Q: The target is a DUF952 domain-containing protein from Ignavibacteriota: MIYHIIHKSDWVNTFGKEFYEPSSIVKEGFIHCSPAEKILDSCNNFFKHETGLLILCIDESKVRAEIKWEDLYDTGFNFPHIYGKLNKDAVIKTAEIGTDVNGEFVLPEDIFI

The starting design is a 93-residue minibinder: QPYIYIDLNSKDYSVDDVMEFVDYLIENKDEFTQDELKNHFFDIVIWLYEKGSIEDFEELAKSGRISRLLSLMDDGAKYMEQFEGLFEELERR

The two are predicted to dock like this:
Amino acid sequence: MIYHIIHKSDWVNTFGKEFYEPSSIVKEGFIHCSPAEKILDSCNNFFKHETGLLILCIDESKVRAEIKWEDLYDTGFNFPHIYGKLNKDAVIKTAEIGTDVNGEFVLPEDIFI
Amino acid sequence: QPYIYIDLNSKDYSVDDVMEFVDYLIENKDEFTQDELKNHFFDIVIWLYEKGSIEDFEELAKSGRISRLLSLMDDGAKYMEQFEGLFEELERR
Repeated sequence: MIYHIIHKSDWVNTFGKEFYEPSSIVKEGFIHCSPAEKILDSCNNFFKHETGLLILCIDESKVRAEIKWEDLYDTGFNFPHIYGKLNKDAVIKTAEIGTDVNGEFVLPEDIFI
Repeated sequence: QPYIYIDLNSKDYSVDDVMEFVDYLIENKDEFTQDELKNHFFDIVIWLYEKGSIEDFEELAKSGRISRLLSLMDDGAKYMEQFEGLFEELERR
């Protein structure tokens, strides 16, 4: 399972479409994803103070585009990158993510089940 | 407050619960900003995507509630297009 952070508005914009095509495909060549142990860090590092967020829970075996596990930014960790548009039938569920009273992101209880 | 906030992670809603929520939004439109109405619409359609059925969608649509809610929102035609896109996706399942 790999995870992608998206705004609710961007997810709703995909309704009726077979694929999800974020601008990162054109700008960077791929869709940014995280493994389970890094998804909370990704929320806090890249989406701090933002609201209206979902996490897409993606079954790697159902993704039609190539997935590369790579460390392009010298973090010491390989992250999964989807090199092309995402077929939406690879998204097996979504989860809402919000913040606590201190503004820190909190994962929903059953996201990994 | 009598309305139900849609919590996408933890609560089960019937389509009847959602229709009551939409009625509350329409009846109390002056209590909501455009951004608040938009976010409530997103919660409704994501609920349908994750938990709803094509029958739930059709019941909501036939009731005229979504059309009335969207008439209160800036860019209502864009949001109607998103709602119709959800029907196409549910029908293919």

Where do they meet?

A: The site spans a target helix carrying Lys8, Trp11, Val12 and Asn13, the following loop at Phe15 and Gly16, Lys88, and a strand bearing Thr94 and Glu96. The binder meets it with helices 2 and 5 and an early loop. All structures here are modelled, and every verdict on binding is a prediction drawn from them, not a measurement.

Q: What does the binder substitution N9L do?

A: Asn9, in that early loop, hydrogen-bonds to the backbone of target Glu96 and rests against target Pro108. The substitution is predicted to diminish binding. Leu9 touches target Thr94 instead, and neighbouring contacts shift. Losing a polar link to the strand may be the cost.

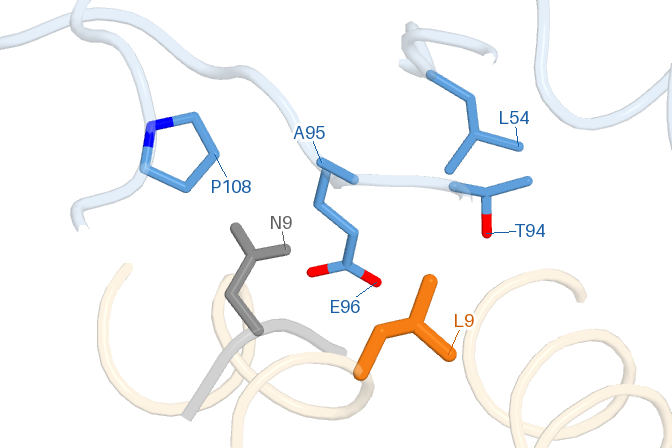
N9L near target Thr94, Glu96 and Pro108, with the old side chain gray, the new one orange and target residues blue. Dashes in these pictures mark polar contacts in a single prediction; the text follows the consensus of the predictions, so the two can differ.

Q: And L8F, next door?

A: Leu8 lies against target Glu96. With phenylalanine, the modelled interface deteriorates. The ring finds no steady contact, suggesting that it fits this spot less well. The starting design remains the baseline.

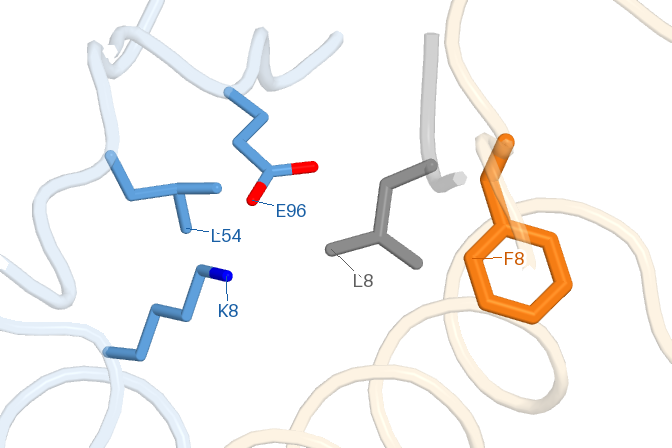
L8F beside target Lys8, Leu54 and Glu96.

Q: What about V45A?

A: Val45, on helix 2, touches target Val12 and Phe15. This candidate is expected to enhance affinity and becomes the baseline. Ala45 keeps only the Val12 contact, while binder Gln82 gains packing against target Asn13. A smaller side chain may let the helices settle more comfortably.

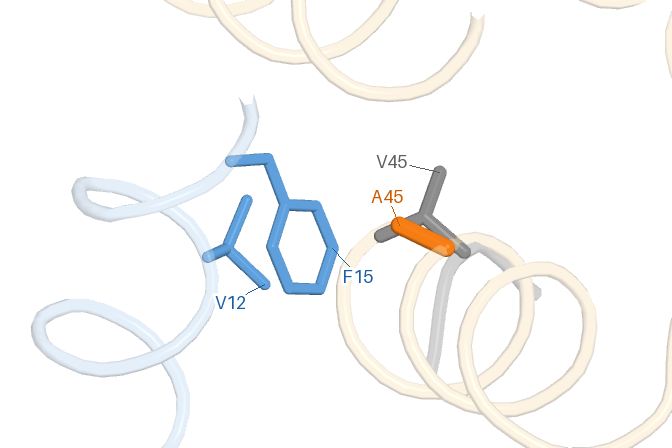
V45A with target Val12 and Phe15.

Q: With Ala45 carried forward, how does L8Y+F42Y+L86M fare?

A: Leu8 contacts target Glu96, Phe42 on helix 2 covers target Lys8, Ser9 and Val12, and Leu86 on helix 5 meets target Phe15. The modelled interface deteriorates sharply. Those contacts all survive, and Tyr8 adds target Leu54, but binder Asn9 and Glu89 lose packing on target Pro108 and Gly16, respectively. Such modest shifts do not readily explain the drop.

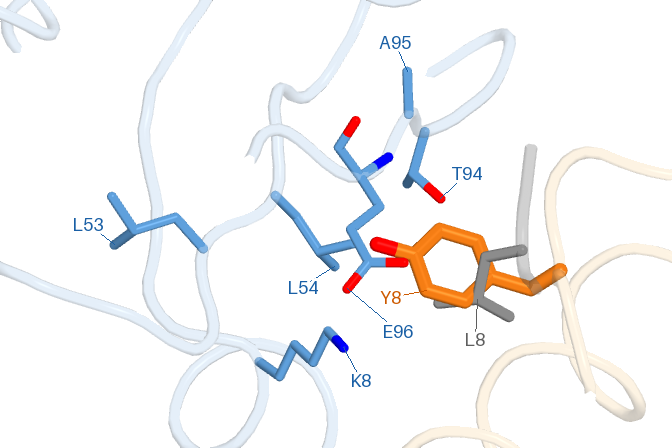
L8Y among target Lys8, Leu54 and Glu96.

Q: What happens with F42K+E50A+L86Q?

A: Besides the hydrophobic contacts of Phe42 and Leu86, this alters Glu50 on helix 2, which hydrogen-bonds to the side chain and backbone of target Thr94. The candidate is predicted to diminish binding greatly. It cannot be placed reliably on the target, so its contacts are unknown. Removing nonpolar packing and hydrogen bonds together may leave too little to hold it.

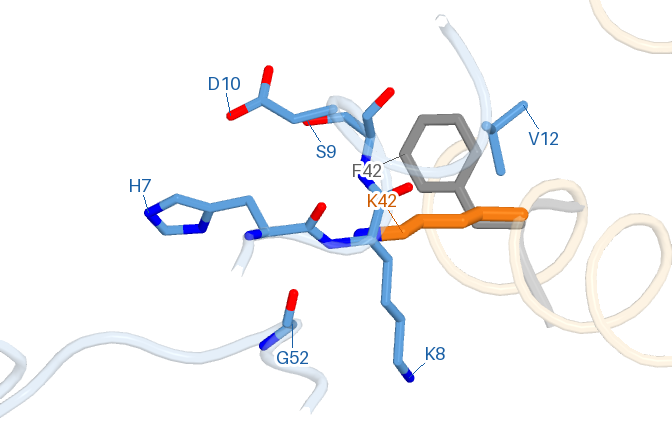
F42K, overlaid on the baseline's pose, near target Lys8, Ser9 and Val12.

Q: And E50D+Q82M+E89D?

A: Glu50 bonds to target Thr94. On helix 5, Gln82 touches target Val12 and hydrogen-bonds to target Asn13, while Glu89 bonds to the target's Gly16 backbone and forms a salt bridge with its Lys88. Predicted binding is about the same, so the baseline stays. The shorter acids keep most of their polar links, and Met82 packs without a hydrogen bond. Preserving charge and packing may be enough.

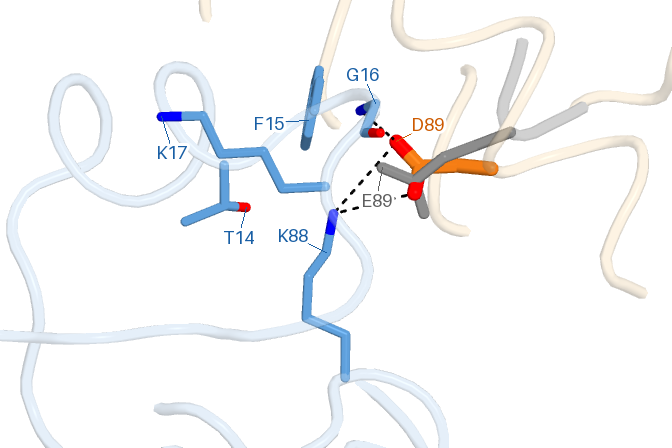
E89D with target Phe15, Gly16 and Lys88.

Q: What does E50Q do alone?

A: It removes the charge from the binder's partner for target Thr94. Expected affinity hardly moves. Gln50 bonds to the backbone of target Ile92 and leans on target Lys93, apparently trading one hold on this stretch for another.

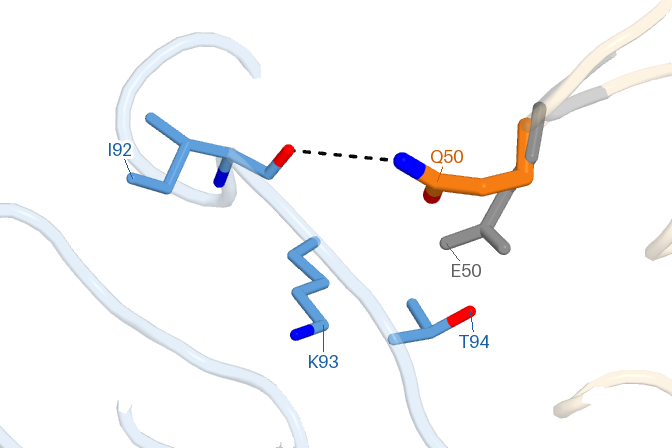
E50Q beside target Ile92, Lys93 and Thr94.

Q: How about G76P?

A: Gly76, in helix 5, has no lasting contact with the target. The modelled interface holds level. Proline makes no contact either, which probably explains the indifference, although binder Gln82 loses its packing on target Asn13.

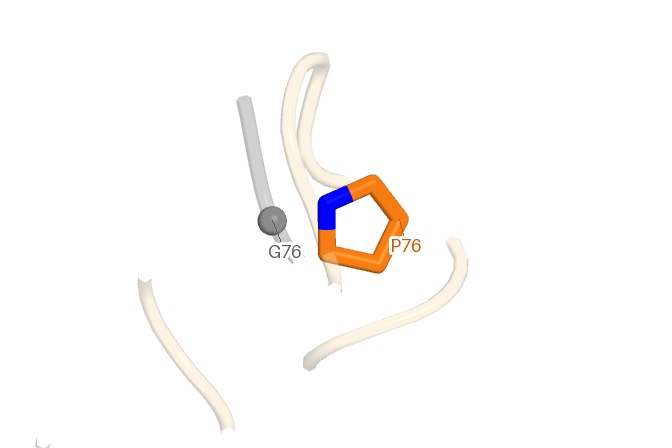
G76P, with no target residue near enough to show.

Q: What comes of Q82N+L86M+E89K?

A: These helix 5 positions contact the target's Val12, Asn13, Phe15, Gly16 and Lys88. The combination is expected to reduce affinity steeply. Asn82 bonds to the target backbone and Met86 still meets target Phe15, but Lys89 has no steady partner, and binder Gly85 loses its backbone bond to target Gly16. Placing a positive charge by target Lys88 is a plausible cause, though it is not isolated.

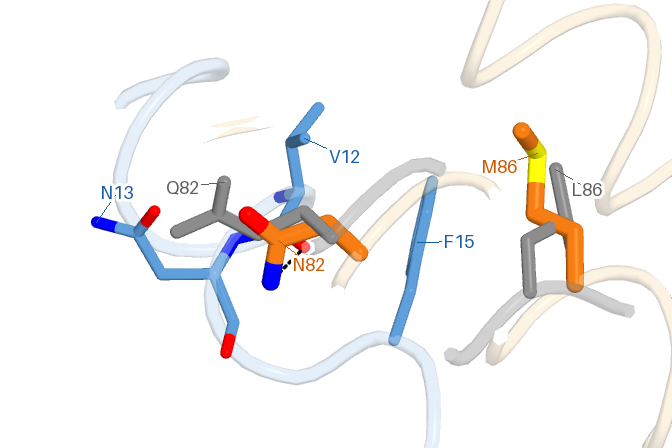
Q82N+L86M near target Val12, Asn13 and Phe15.

Q: And N39D?

A: Asn39, on helix 2, makes no consistent target contact. Predicted binding is essentially unchanged, and the substitution is not kept. Asp39 does form a salt bridge with target Lys8, but competition from water may leave that pair worth little.

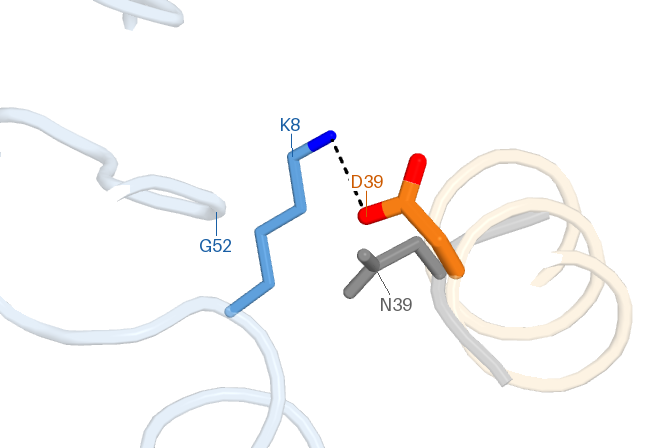
N39D with target Lys8 and Gly52.

Q: What about F42W?

A: Phe42 lies across target Lys8, Ser9 and Val12. Expected affinity stays much the same. Tryptophan covers the same residues, so its larger ring seems to find nothing more to use.

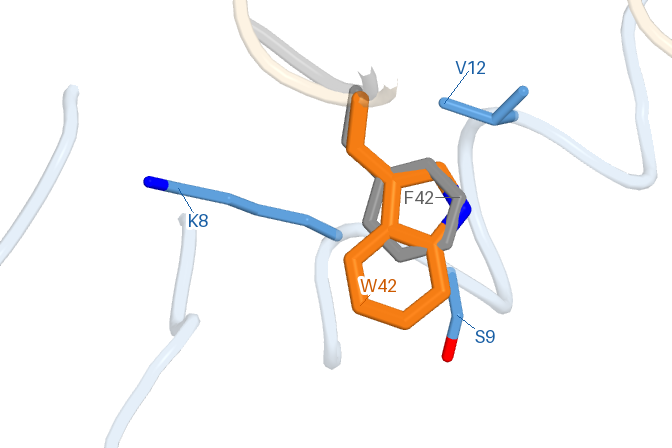
F42W against target Lys8, Ser9 and Val12.

Q: How does D7K+Y49N+E89G turn out?

A: The binder's loop residue Asp7 sits near the like-charged target Glu96. Tyr49, on helix 2, packs against target Trp11, Phe15 and Lys88, and Glu89 holds target Gly16 and Lys88. Here the modelled interface deteriorates severely. Lys7 finds no partner, Asn49 retains only target Phe15, and Gly89 just grazes target Gly16. Binder Asn9 also shifts from target Glu96 to Thr94. The lost ring and lost salt bridge could both contribute.

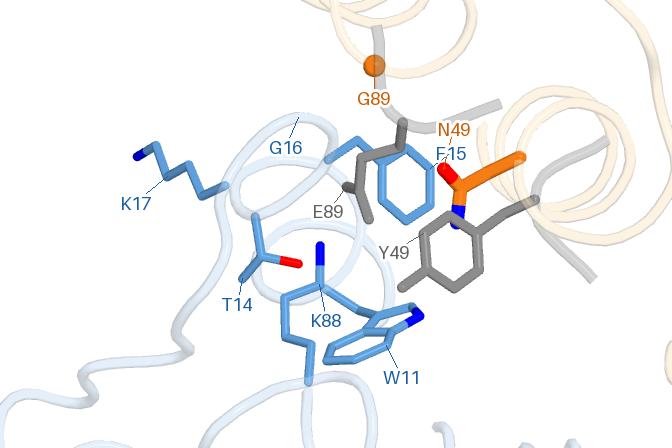
Y49N+E89G near target Trp11, Phe15, Gly16 and Lys88.

Q: What does Q82H do?

A: Gln82 touches target Val12 and Asn13, hydrogen-bonding to the latter. There is little change in predicted binding. Histidine keeps these contacts and adds a bond to the same asparagine's backbone, so it appears to be an equivalent replacement.

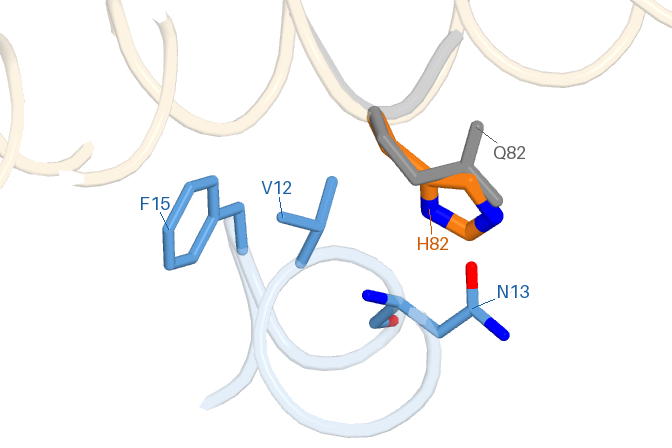
Q82H beside target Val12, Asn13 and Phe15.

Q: And N39D+Y49W+S71A?

A: Neither Asn39 nor Ser71, on helix 4, has a steady target contact, while Tyr49 meets target Trp11, Phe15 and Lys88. This candidate is predicted to boost binding, and all three substitutions join V45A in the baseline. Trp49 lies against target Trp11, Phe15 and Val91, Asp39 pairs with target Lys8 despite the nearby target Glu96, and Ala71 makes no contact. Since N39D alone is neutral, fuller coverage of the hydrophobic patch by tryptophan is a reasonable inference, but no candidate isolates it.

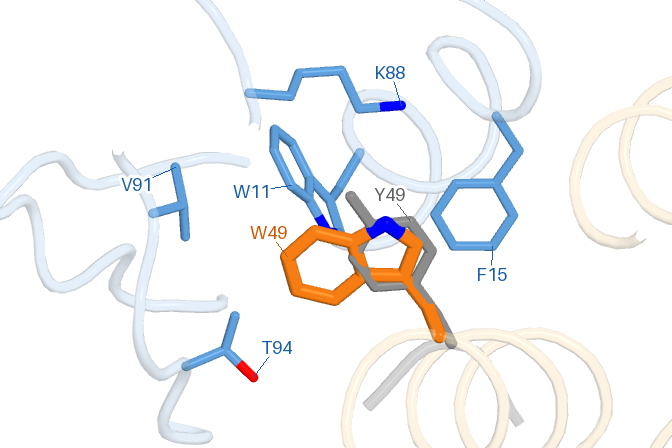
Y49W among target Trp11, Phe15 and Val91.

Q: On that baseline, what about G85N?

A: Gly85, on helix 5, forms a backbone-to-backbone hydrogen bond with target Gly16. The modelled interface neither improves nor deteriorates appreciably. Asn85 keeps the bond, which needs no side chain, and touches target Phe15. Packing lost at binder Gln82 and Glu89 may offset that gain.

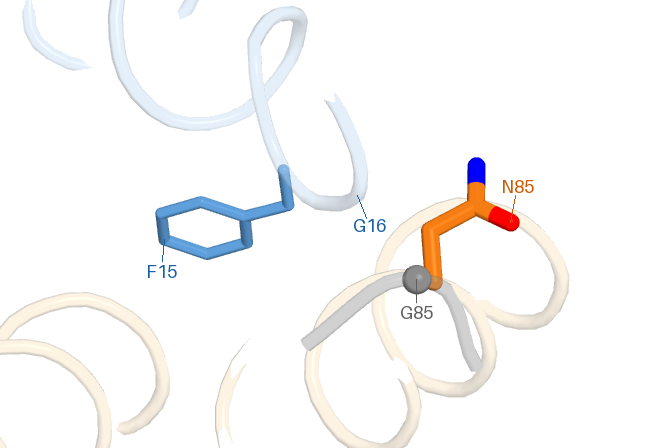
G85N with target Phe15 and Gly16.

Q: What follows from N9D+Q82R+E89Q?

A: Asn9 bonds to target Glu96, Gln82 to target Asn13, and Glu89 to target Gly16 and Lys88. Together the substitutions are expected to reduce affinity. Asp9 loses the backbone bond and only brushes the target, Arg82 comes near the positive target Lys17, and Gln89 turns the salt bridge into a hydrogen bond. Each charge change could be unfavorable, and their effects cannot be separated.

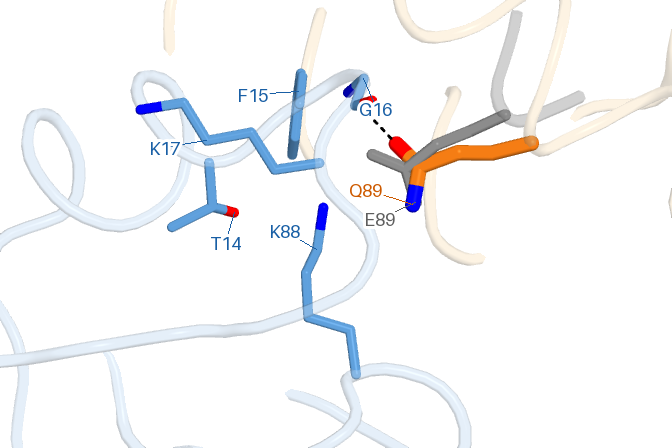
E89Q near target Gly16, Lys17 and Lys88.

Q: And D39S+F42E+Q82Y?

A: Asp39 pairs with target Lys8, Phe42 covers target Lys8, Ser9 and Val12, and Gln82 meets target Val12 and Asn13. Predicted affinity stays about level. Ser39 hydrogen-bonds to the lysine, while Glu42 and Tyr82 keep their predecessors' partners. Glutamate's carbon chain may supply enough packing, and its charge could suit the neighbouring lysine.

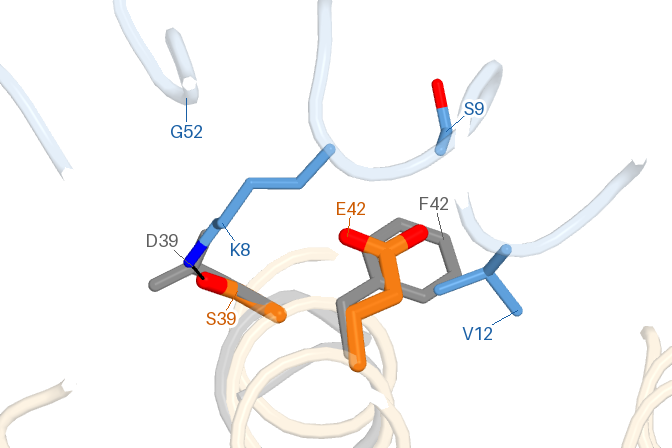
D39S+F42E beside target Lys8, Ser9 and Val12.

Q: How does D43S fare?

A: Asp43, on helix 2, forms a salt bridge with target Lys8 but lies close to target Glu96. Binding is predicted to be much as before. Serine hydrogen-bonds to both, so giving up an attraction and a repulsion may roughly cancel out.

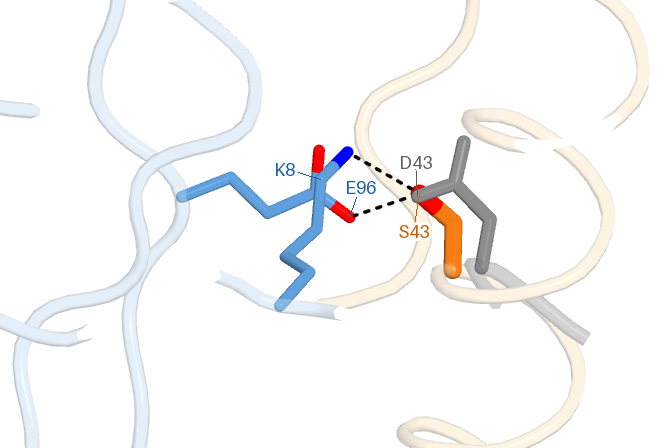
D43S with target Lys8 and Glu96.

Q: What about N9R?

A: Asn9 holds the target's Glu96 backbone and touches its Pro108. The modelled interface is comparable to the baseline's. Arg9 forms a salt bridge with target Glu96 and contacts target Thr94, though it approaches target Lys8 and binder Leu8 loses its packing. Unlike leucine, arginine keeps a polar link to the strand, which may be why it is tolerated.

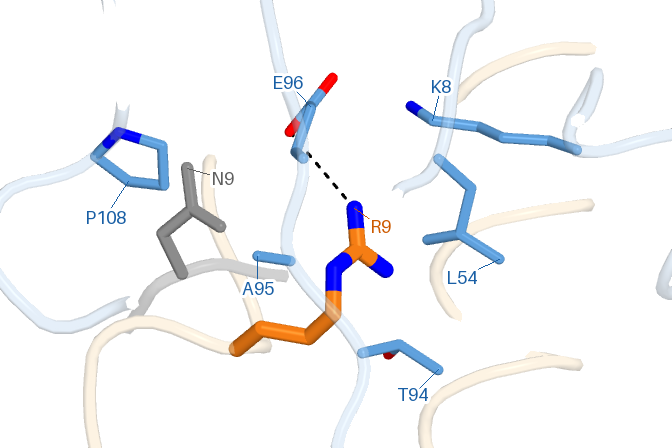
N9R near target Lys8, Thr94 and Glu96.

Q: Which design comes out best overall?

A: The one carrying N39D+V45A+Y49W+S71A. It is predicted to bind far better than the start, and its interface is modelled with confidence. Its sequence is: QPYIYIDLNSKDYSVDDVMEFVDYLIENKDEFTQDELKDHFFDIAIWLWEKGSIEDFEELAKSGRISRLLALMDDGAKYMEQFEGLFEELERR

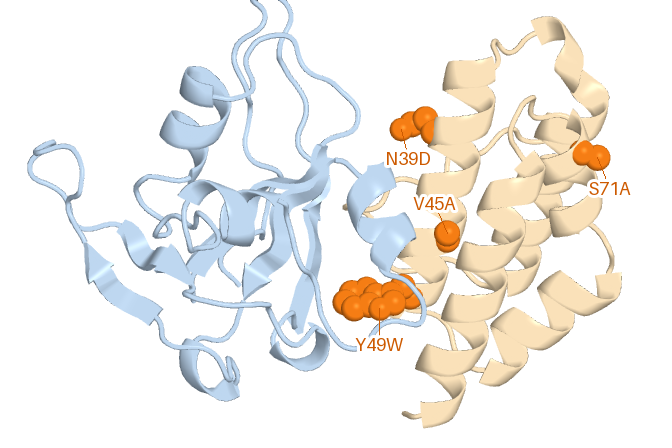
The final complex, with the target pale blue, the binder pale orange and the side chains that differ from the start as orange spheres.

Q: What does this target want from a binder?

A: The predictions favor a hydrophobic centre, with binder Ile46, Trp49 and Leu86 covering the target's Trp11, Val12 and Phe15. Position 45 does better with a small side chain, while 49 appears to suit a large aromatic one, though that evidence comes from combined substitutions. Ile46 is never varied, so its role rests on contacts alone.

Around that centre, they favor polar partners: binder position 9 linked to target Glu96, position 50 hydrogen-bonded at or near target Thr94, the backbone of 85 bonded to target Gly16, and an acid at 89 facing target Lys88. Binder positions 39, 42, 43 and 82 accept some variety, and extra polar contacts there bring no clear predicted gain.

They argue against leucine at binder position 9 and phenylalanine at 8. Less certainly, because these changes come only in combinations, they also argue against replacing Leu86, removing the ring at 49 or giving up the negative charge at 89.